The target was the ATP-dependent Clp protease adapter protein ClpS from Chloroflexota.

Target sequence: MPDEELEKLYRVIILNDDVTTFEFVIVSLVVVFQIEQSRAEAIAWETHTRGQAYVATLPLKEAQEKVFRVQYAARQQGYPLEFVIEPEE

Starting nanobody, numbered sequentially along the chain: QVKLEESGGGLVQAGRSLRLSCAASEHLENSYFTGWFRQAPGKERESVAVISGLSGSTSYADSVKGRFTISRDNAKKTLYLQMNSLKPEDTAVYYCAAANSLSPRGDSWGQGTQVTVSS

A model of the two together, with the target as the first chain:
């Protein structure tokens, strides 16, 4: 089952919270998700105003690894930042 | 705490233009985002346009794309909203805001300036 999921694409969604800084979010999107700076800023702003935002569509394993890396780093700084991974279809 | 003061609102005919200004007590680039919100009677406040403090990148609500332009003059500590091709639906109180965290709870807000677009 997990190996079959790796061929499907998943949407990664970032969620708002009351603690995490814009700087952490933007740096994480640029460094870990390899998103261009201006788009990372747009994602952060949408999360701020709408409570969540679309980040990327990736194979499951890649989505899980990148989300884990960011969430782990977030916890090291005391940030409760979370993402949702959901099937594209 | 940055202090923000809007100006330039008023009554204007549909199809005309208006420029709003927001004077800040601090350099605008010190805030991660600065931008404009609006609230029409009986509606929720909505984001209209935003500019990044570091990169200068801009984003707009779909309802205003192609008609409104956000800009800033860092030396004058002033944020602008150029509103062209105004529609009655643009009638609202317009607010300037500055944001530095993912949470909107800590945002700094101006007092608002009324824009009324008549048919």
């Amino acid at each position: 089952m997990p190996d079959e999921e790796l061929e499907k694409l998943y949407r990664v969604i970032i969620l708002n919270d009351d603690v995490t800084t814009f700087e952490f979010v933007i740096v994480s999107l640029v460094v870990v998700f390899q998103i261009e700076q201006s788009r990372a800023e747009a994602i952060a702003w949408e999360t701020h105003t709408r409570g969540q935002a679309y980040v990327a569509t990736l194979p499951l394993k890649e989505a899980q690894e990148k989300v884990f890396r960011v969430q782990y780093a977030a916890r090291q700084q005391g940030y409760p930042l979370e993402f949702v991974i959901e099937p594209e279809e | 705490q940055v202090k923000l003061e809007e100006s330039g609102g008023g009554l204007v005919q549909a199809g005309r233009s208006l420029r709003l200004s927001c004077a800040a007590s601090e350099h605008l680039e010190n805030s991660y985002f600065t931008g404009w919100f609006r609230q029409a009677p009986g509606k929720e406040r909505e984001s209209v346009a935003v500019i990044s403090g570091l990169s200068g990148s801009t984003s707009y609500a779909d309802s205003v794309k192609g008609r409104f332009t956000i800009s800033r003059d860092n030396a004058k500590k002033t944020l602008y909203l150029q509103m062209n091709s105004l529609k009655p639906e643009d009638t609202a109180v317009y607010y300037c805001a500055a944001a530095n965290s993912l949470s909107p709870r800590g945002d700094s807000w101006g007092q608002g300036t009324q824009v009324t677009v008549s048919s």

Every structure and every effect on binding described here was predicted by a model, and none was measured.

The first mutant changed S to P at position 103, in CDR3, and was less likely to bind than the starting design, by the model. Serine had rested against the target's D18 and hydrogen bonded to it, whereas proline only grazed D18 and V19. Proline cannot donate a hydrogen bond, which probably made it a poor neighbour for this acidic loop.

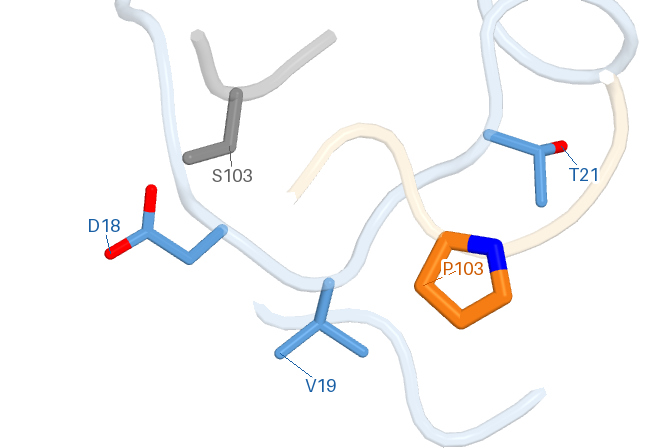
S to P at position 103 near target D18, V19 and T21, with the earlier binder laid onto the new pose, the old side chain gray, the new one orange and target residues blue. Only one of the repeated predictions is pictured each time, with dashes for its possible hydrogen bonds; some don't hold up in repeat predictions, and the text doesn't count them.

Changing A to D at position 99, also in CDR3, made predicted binding far less likely. Alanine had sat against the target's F22 and W45, and the mutant could not be placed with confidence. Burying a charge between those aromatic rings would presumably strip away its water with little in return.

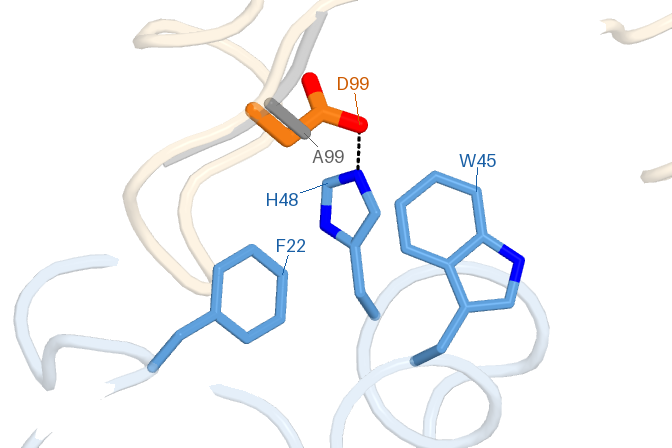
A to D at position 99, with target F22, W45 and H48.

In CDR1, F to I at position 33 lowered the modelled likelihood of binding. Phenylalanine had spanned the target's F22, E41 and W45, while isoleucine gave no dependable pose. A shorter, branched side chain may have been unable to cover the same surface as the flat ring.

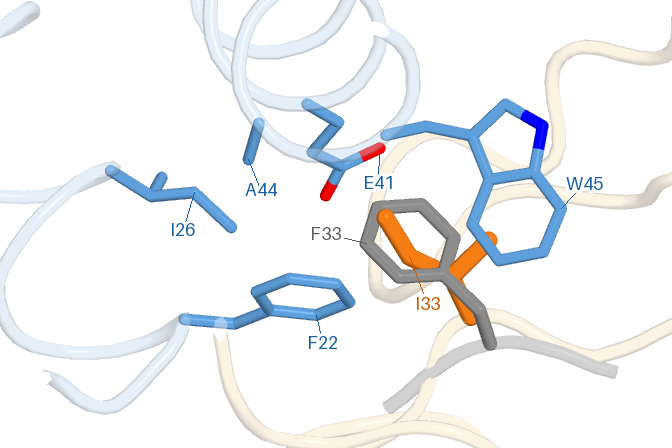
F to I at position 33, among target F22, I26, E41 and W45.

With L to I at position 102, in CDR3, the model found binding about as likely as before, and the starting design remained the current lead. Isoleucine kept leucine's contacts with the target's N16, T20, F22, V25 and T47, along with the backbone hydrogen bond to T20. It lost a backbone bond to H48 but reached D17, and the binder's F33 picked up the target's I26. This pocket seemed to accept either hydrophobic isomer.

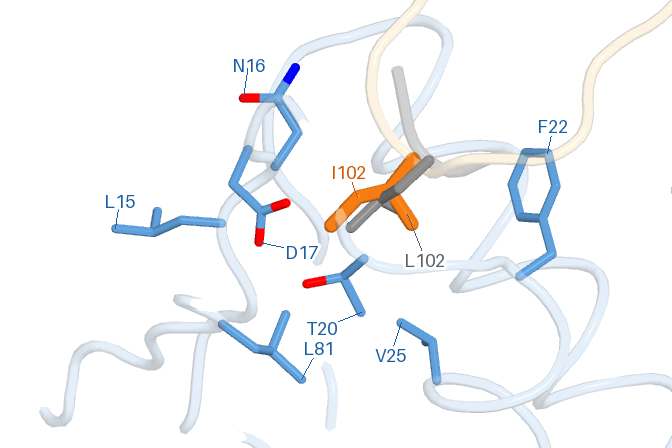
L to I at position 102, surrounded by target N16, D17, T20, F22 and V25.

The CDR3 mutant with P to S at position 104 was predicted to be less likely to bind. Proline had lain against the target's H48, which serine scarcely reached. The ring probably supplied both a surface for the histidine and some stiffness for the loop.

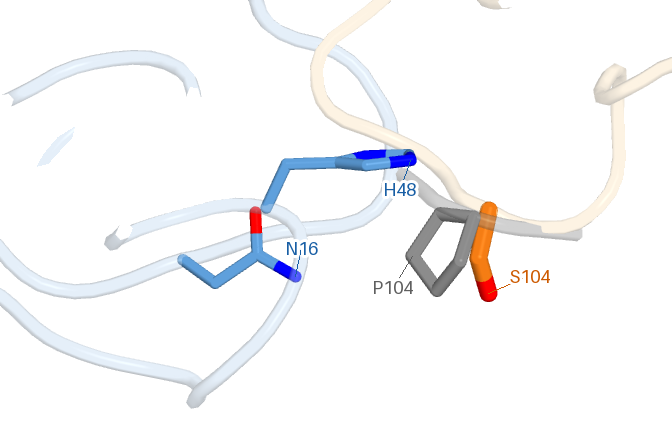
P to S at position 104, beside target N16 and H48.

Back in CDR1, F to W at position 33 left the nanobody less likely to bind, by the model. Where phenylalanine had fitted against the target's F22, E41 and W45, no reliable arrangement emerged. Since isoleucine had also fallen short, the site appeared to select for shape, and tryptophan may have been too bulky.

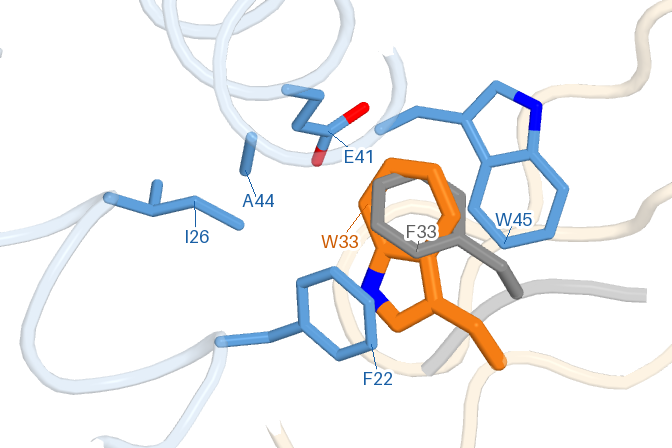
F to W at position 33, with target F22, I26, E41 and W45.

The model rated S to H at position 103 less likely to bind. Histidine touched the target's D17 and D18 but lacked serine's hydrogen bond to D18. Proline had lost the same bond, suggesting that a well-placed hydroxyl mattered more at this CDR3 position than added surface.

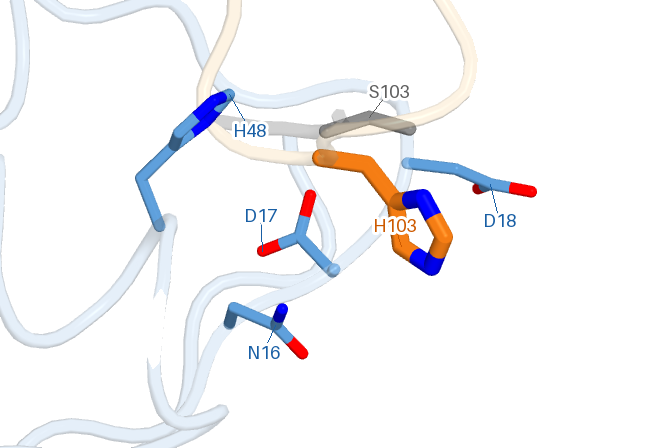
S to H at position 103, near target N16, D17, D18 and H48.

After a change of L to D at position 102, binding was computed to be less likely. Leucine had occupied the pocket lined by the target's T20, F22, V25 and T47, but the aspartate mutant had no trustworthy pose. Given that isoleucine was tolerated, the probable cost was putting a charge where a nonpolar group had been sheltered.

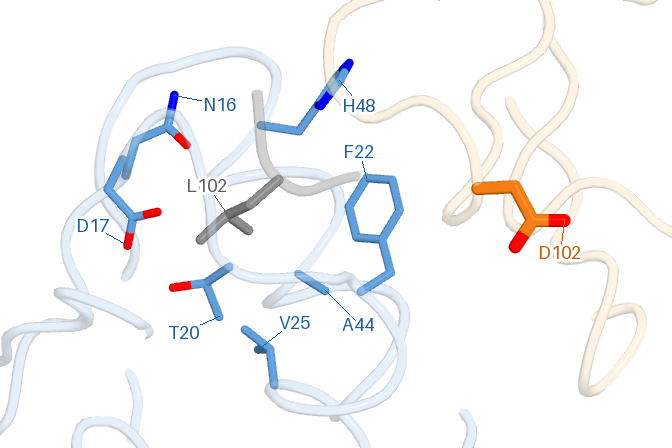
L to D at position 102, laid onto the earlier design's pose, with target N16, T20, F22, V25 and H48.

Y to L at position 32, in CDR1, reduced the predicted chance of binding. Tyrosine had stretched across F22, E23 and I26 on a target helix, and leucine retained only F22. It apparently lacked the reach of the aromatic side chain.

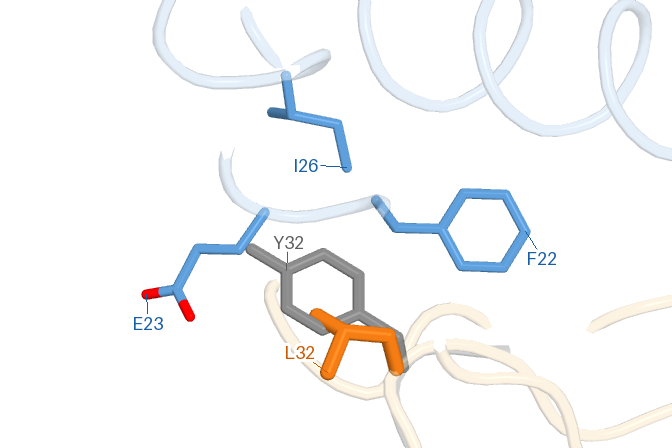
Y to L at position 32, facing target F22, E23 and I26.

A mutant carrying N to W at position 100, in CDR3, was less likely to bind in the prediction. Both side chains merely brushed the target's F22, so the large ring gained no real foothold. The contacts did not explain the decline.

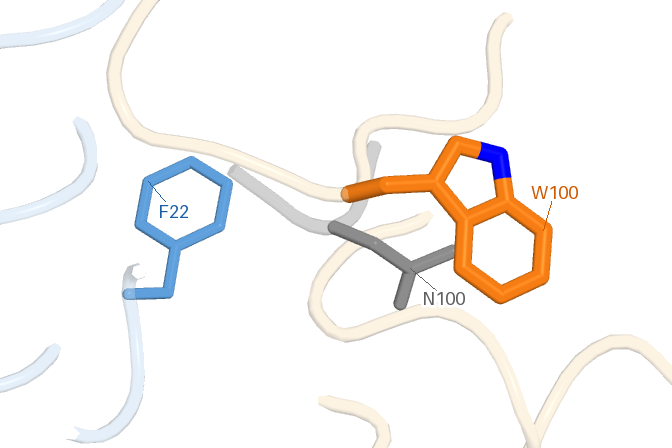
N to W at position 100, next to target F22.

F to Y at position 33 also came out of the model as less likely to bind. Although only a hydroxyl was added, the CDR1 ring's fit against the target's F22, E41 and W45 gave way to an uncertain pose. The site may have had no room, or no well-aligned partner, for a polar tip.

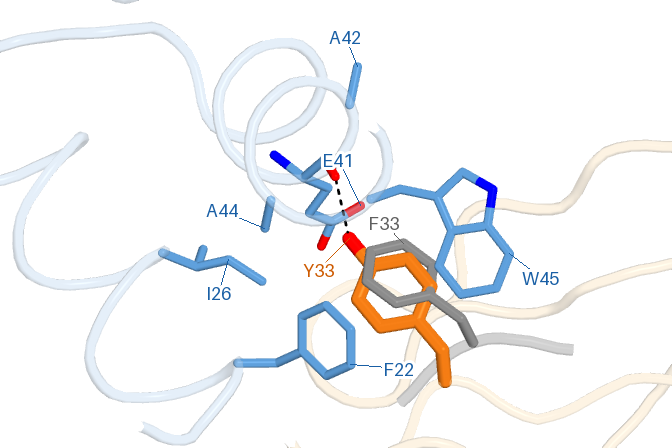
F to Y at position 33, among target F22, I26, E41, A44 and W45.

Changing E to S at position 29, in CDR1, made binding more likely, by the model. Neither residue held a lasting contact with the target, but the binder's Y32 gained a hydrogen bond to the target's E41. The benefit was probably indirect, through a resettled loop or less negative charge near an acidic target. This mutant became the current lead.

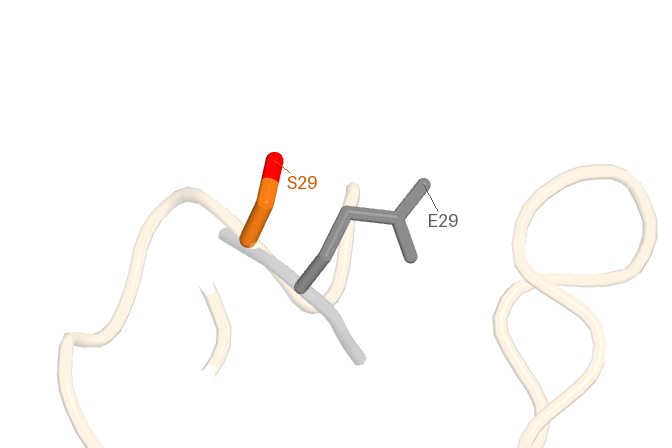
E to S at position 29, with no target residue close enough to draw.

On that background, S to T at position 101, in CDR3, raised the predicted likelihood of binding. Serine had made a backbone hydrogen bond to the target's H48, whereas threonine leaned on V19 and T20. The binder's L102 also gave up its backbone bond to H48, while its R105 came to rest against the target's D18. Threonine's extra methyl may have seated CDR3 more snugly along this target loop. The current lead now carried S29 and T101.

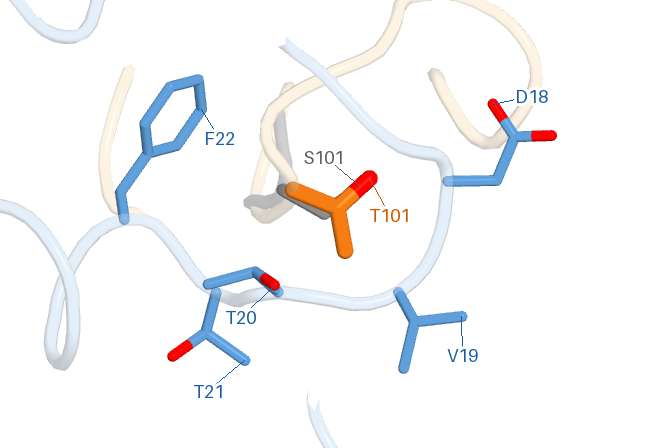
S to T at position 101, alongside target D18, V19, T20, T21 and F22.

Against the current lead, F to K at position 33 was much less likely to bind, according to the model. Lysine still touched the target's F22 and W45, but lost E41 despite their opposite charges. The binder's neighbouring Y32 no longer lay on the target's F22, E23 and I26. A new contact from binder L54 to target I26 and a backbone bond from binder T101 to target H48 did not compensate. Phenylalanine thus seemed to support its CDR1 neighbour as well as fill its own site.

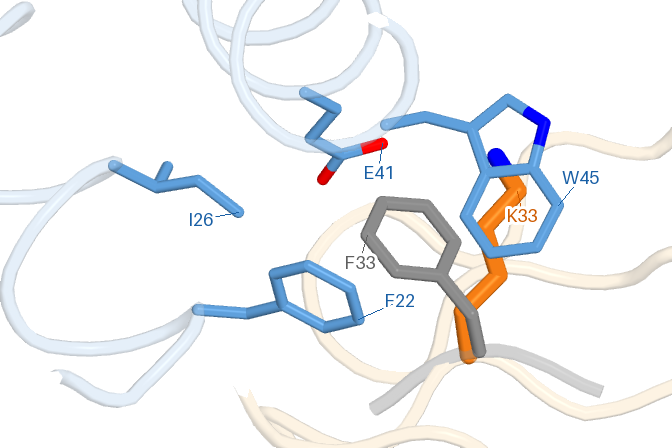
F to K at position 33, with target F22, I26, E41 and W45.

The modelled chance of binding fell sharply with N to S at position 30, in CDR1. Neither side chain engaged the target steadily, yet the pose moved and the binder's Y32 came away from the target's F22, E23 and I26. Asparagine may have helped hold the loop in the shape that presented this tyrosine.

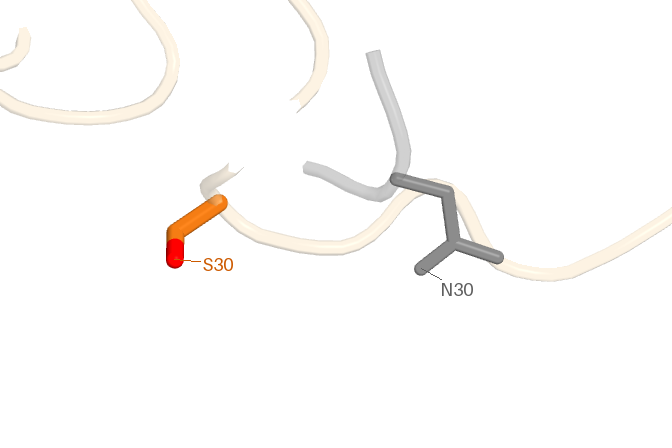
N to S at position 30, with the earlier binder laid onto the new pose and no target residue near enough to show.

In CDR3, G to S at position 106 gave a mutant predicted to be far less likely to bind. The position had no stable target contact before or after, so the contacts offered no explanation. One possibility was that the loop needed a backbone turn that only glycine adopts easily.

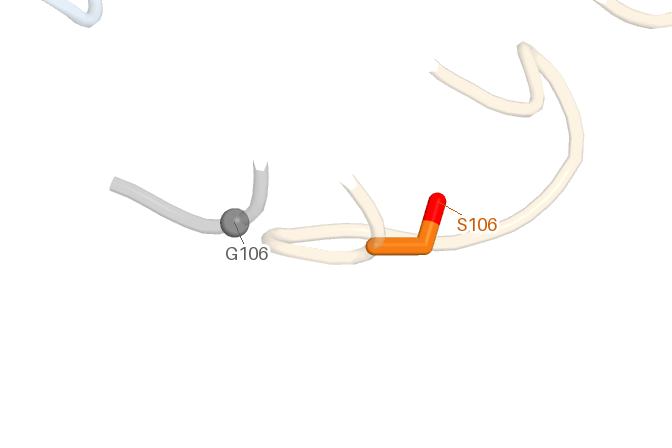
G to S at position 106, with the earlier binder laid onto the new pose and no target residue in range.

In CDR2, G to S at position 53 gave a mutant predicted to be more likely to bind. Here too, neither residue touched the target consistently, leaving the cause unclear. Serine might have steadied the loop carrying the binder's S52 and S55, which hydrogen bonded to the target's E41. S53 joined S29 and T101 in the current lead.

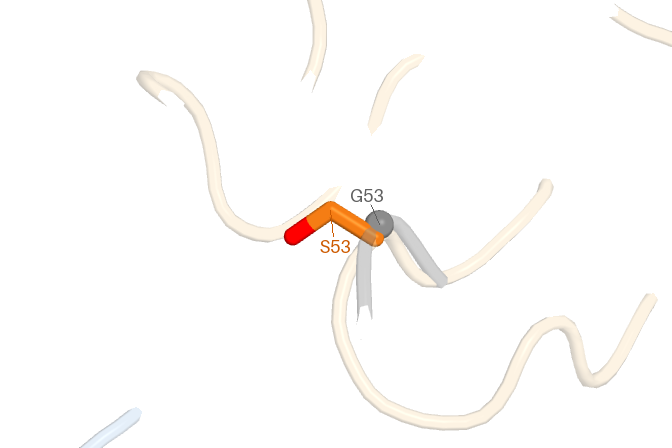
G to S at position 53, with no target residue close enough to appear.

L to N at position 102 made binding much less likely, by the model. Asparagine formed backbone hydrogen bonds to the target's N16 and H48, bonded to the backbone of T20, and stayed against T20 and F22. However, leucine's contacts with V25 and T47 disappeared, as did its backbone-to-backbone pairing with T20, and the binder's T101 lost the target's V19. Taken with isoleucine and aspartate, this suggested that polar bonds could not replace hydrophobic filling of the pocket.

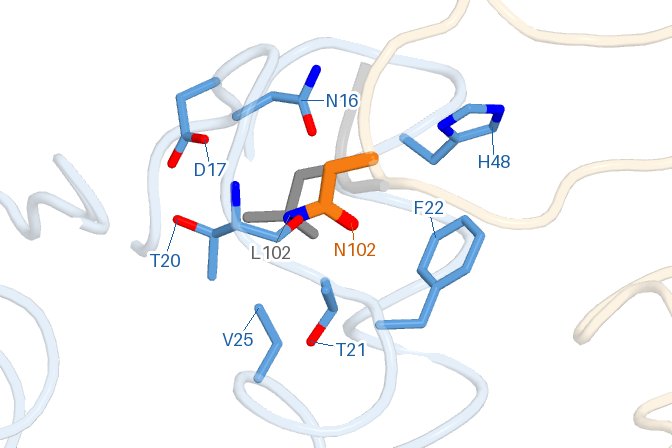
L to N at position 102, surrounded by target N16, T20, F22, V25 and H48.

The best design overall combined E to S at position 29, G to S at position 53 and S to T at position 101. The model judged it far more likely to bind than the starting nanobody and was confident in its interface.

Final sequence: QVKLEESGGGLVQAGRSLRLSCAASEHLSNSYFTGWFRQAPGKERESVAVISSLSGSTSYADSVKGRFTISRDNAKKTLYLQMNSLKPEDTAVYYCAAANTLSPRGDSWGQGTQVTVSS

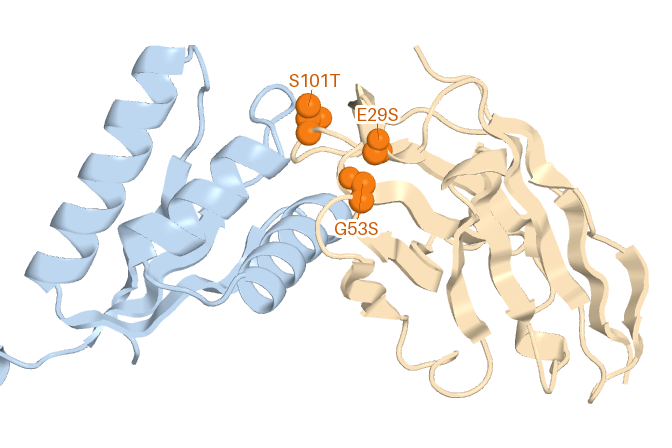
The whole final complex, with the target pale blue, the binder pale orange and the side chains that differ from the start as orange spheres.

Overall, the predictions favored a binder that covered the target's F22 and W45 with well-fitted nonpolar side chains. Binder position 102 called for leucine or isoleucine, with its backbone paired to the target's T20. Phenylalanine outperformed every replacement tried at 33, while tyrosine was preferred at 32, a small uncharged alanine at 99, and proline at 104 against the target's H48. The binder's F37, S47 and V50 also met the target's W45, though they were never varied.

Around that core, the favored design offered polar partners to the target's acids: binder Y32, S52 and S55 hydrogen bonded to target E41, while target D18 took a hydrogen bond from binder S103 and a salt bridge from binder R105. The predicted gains came from modest changes, with threonine at 101 beside the target's V19 and T20, and serines at 29 and 53 outside the contact surface. The model argued against charge at 33 or 99, polar side chains at 102, tryptophan at 100 and loss of the hydroxyl at 103. It also favored keeping the binder's N30 and G106, where serine was very costly even without a steady contact to lose.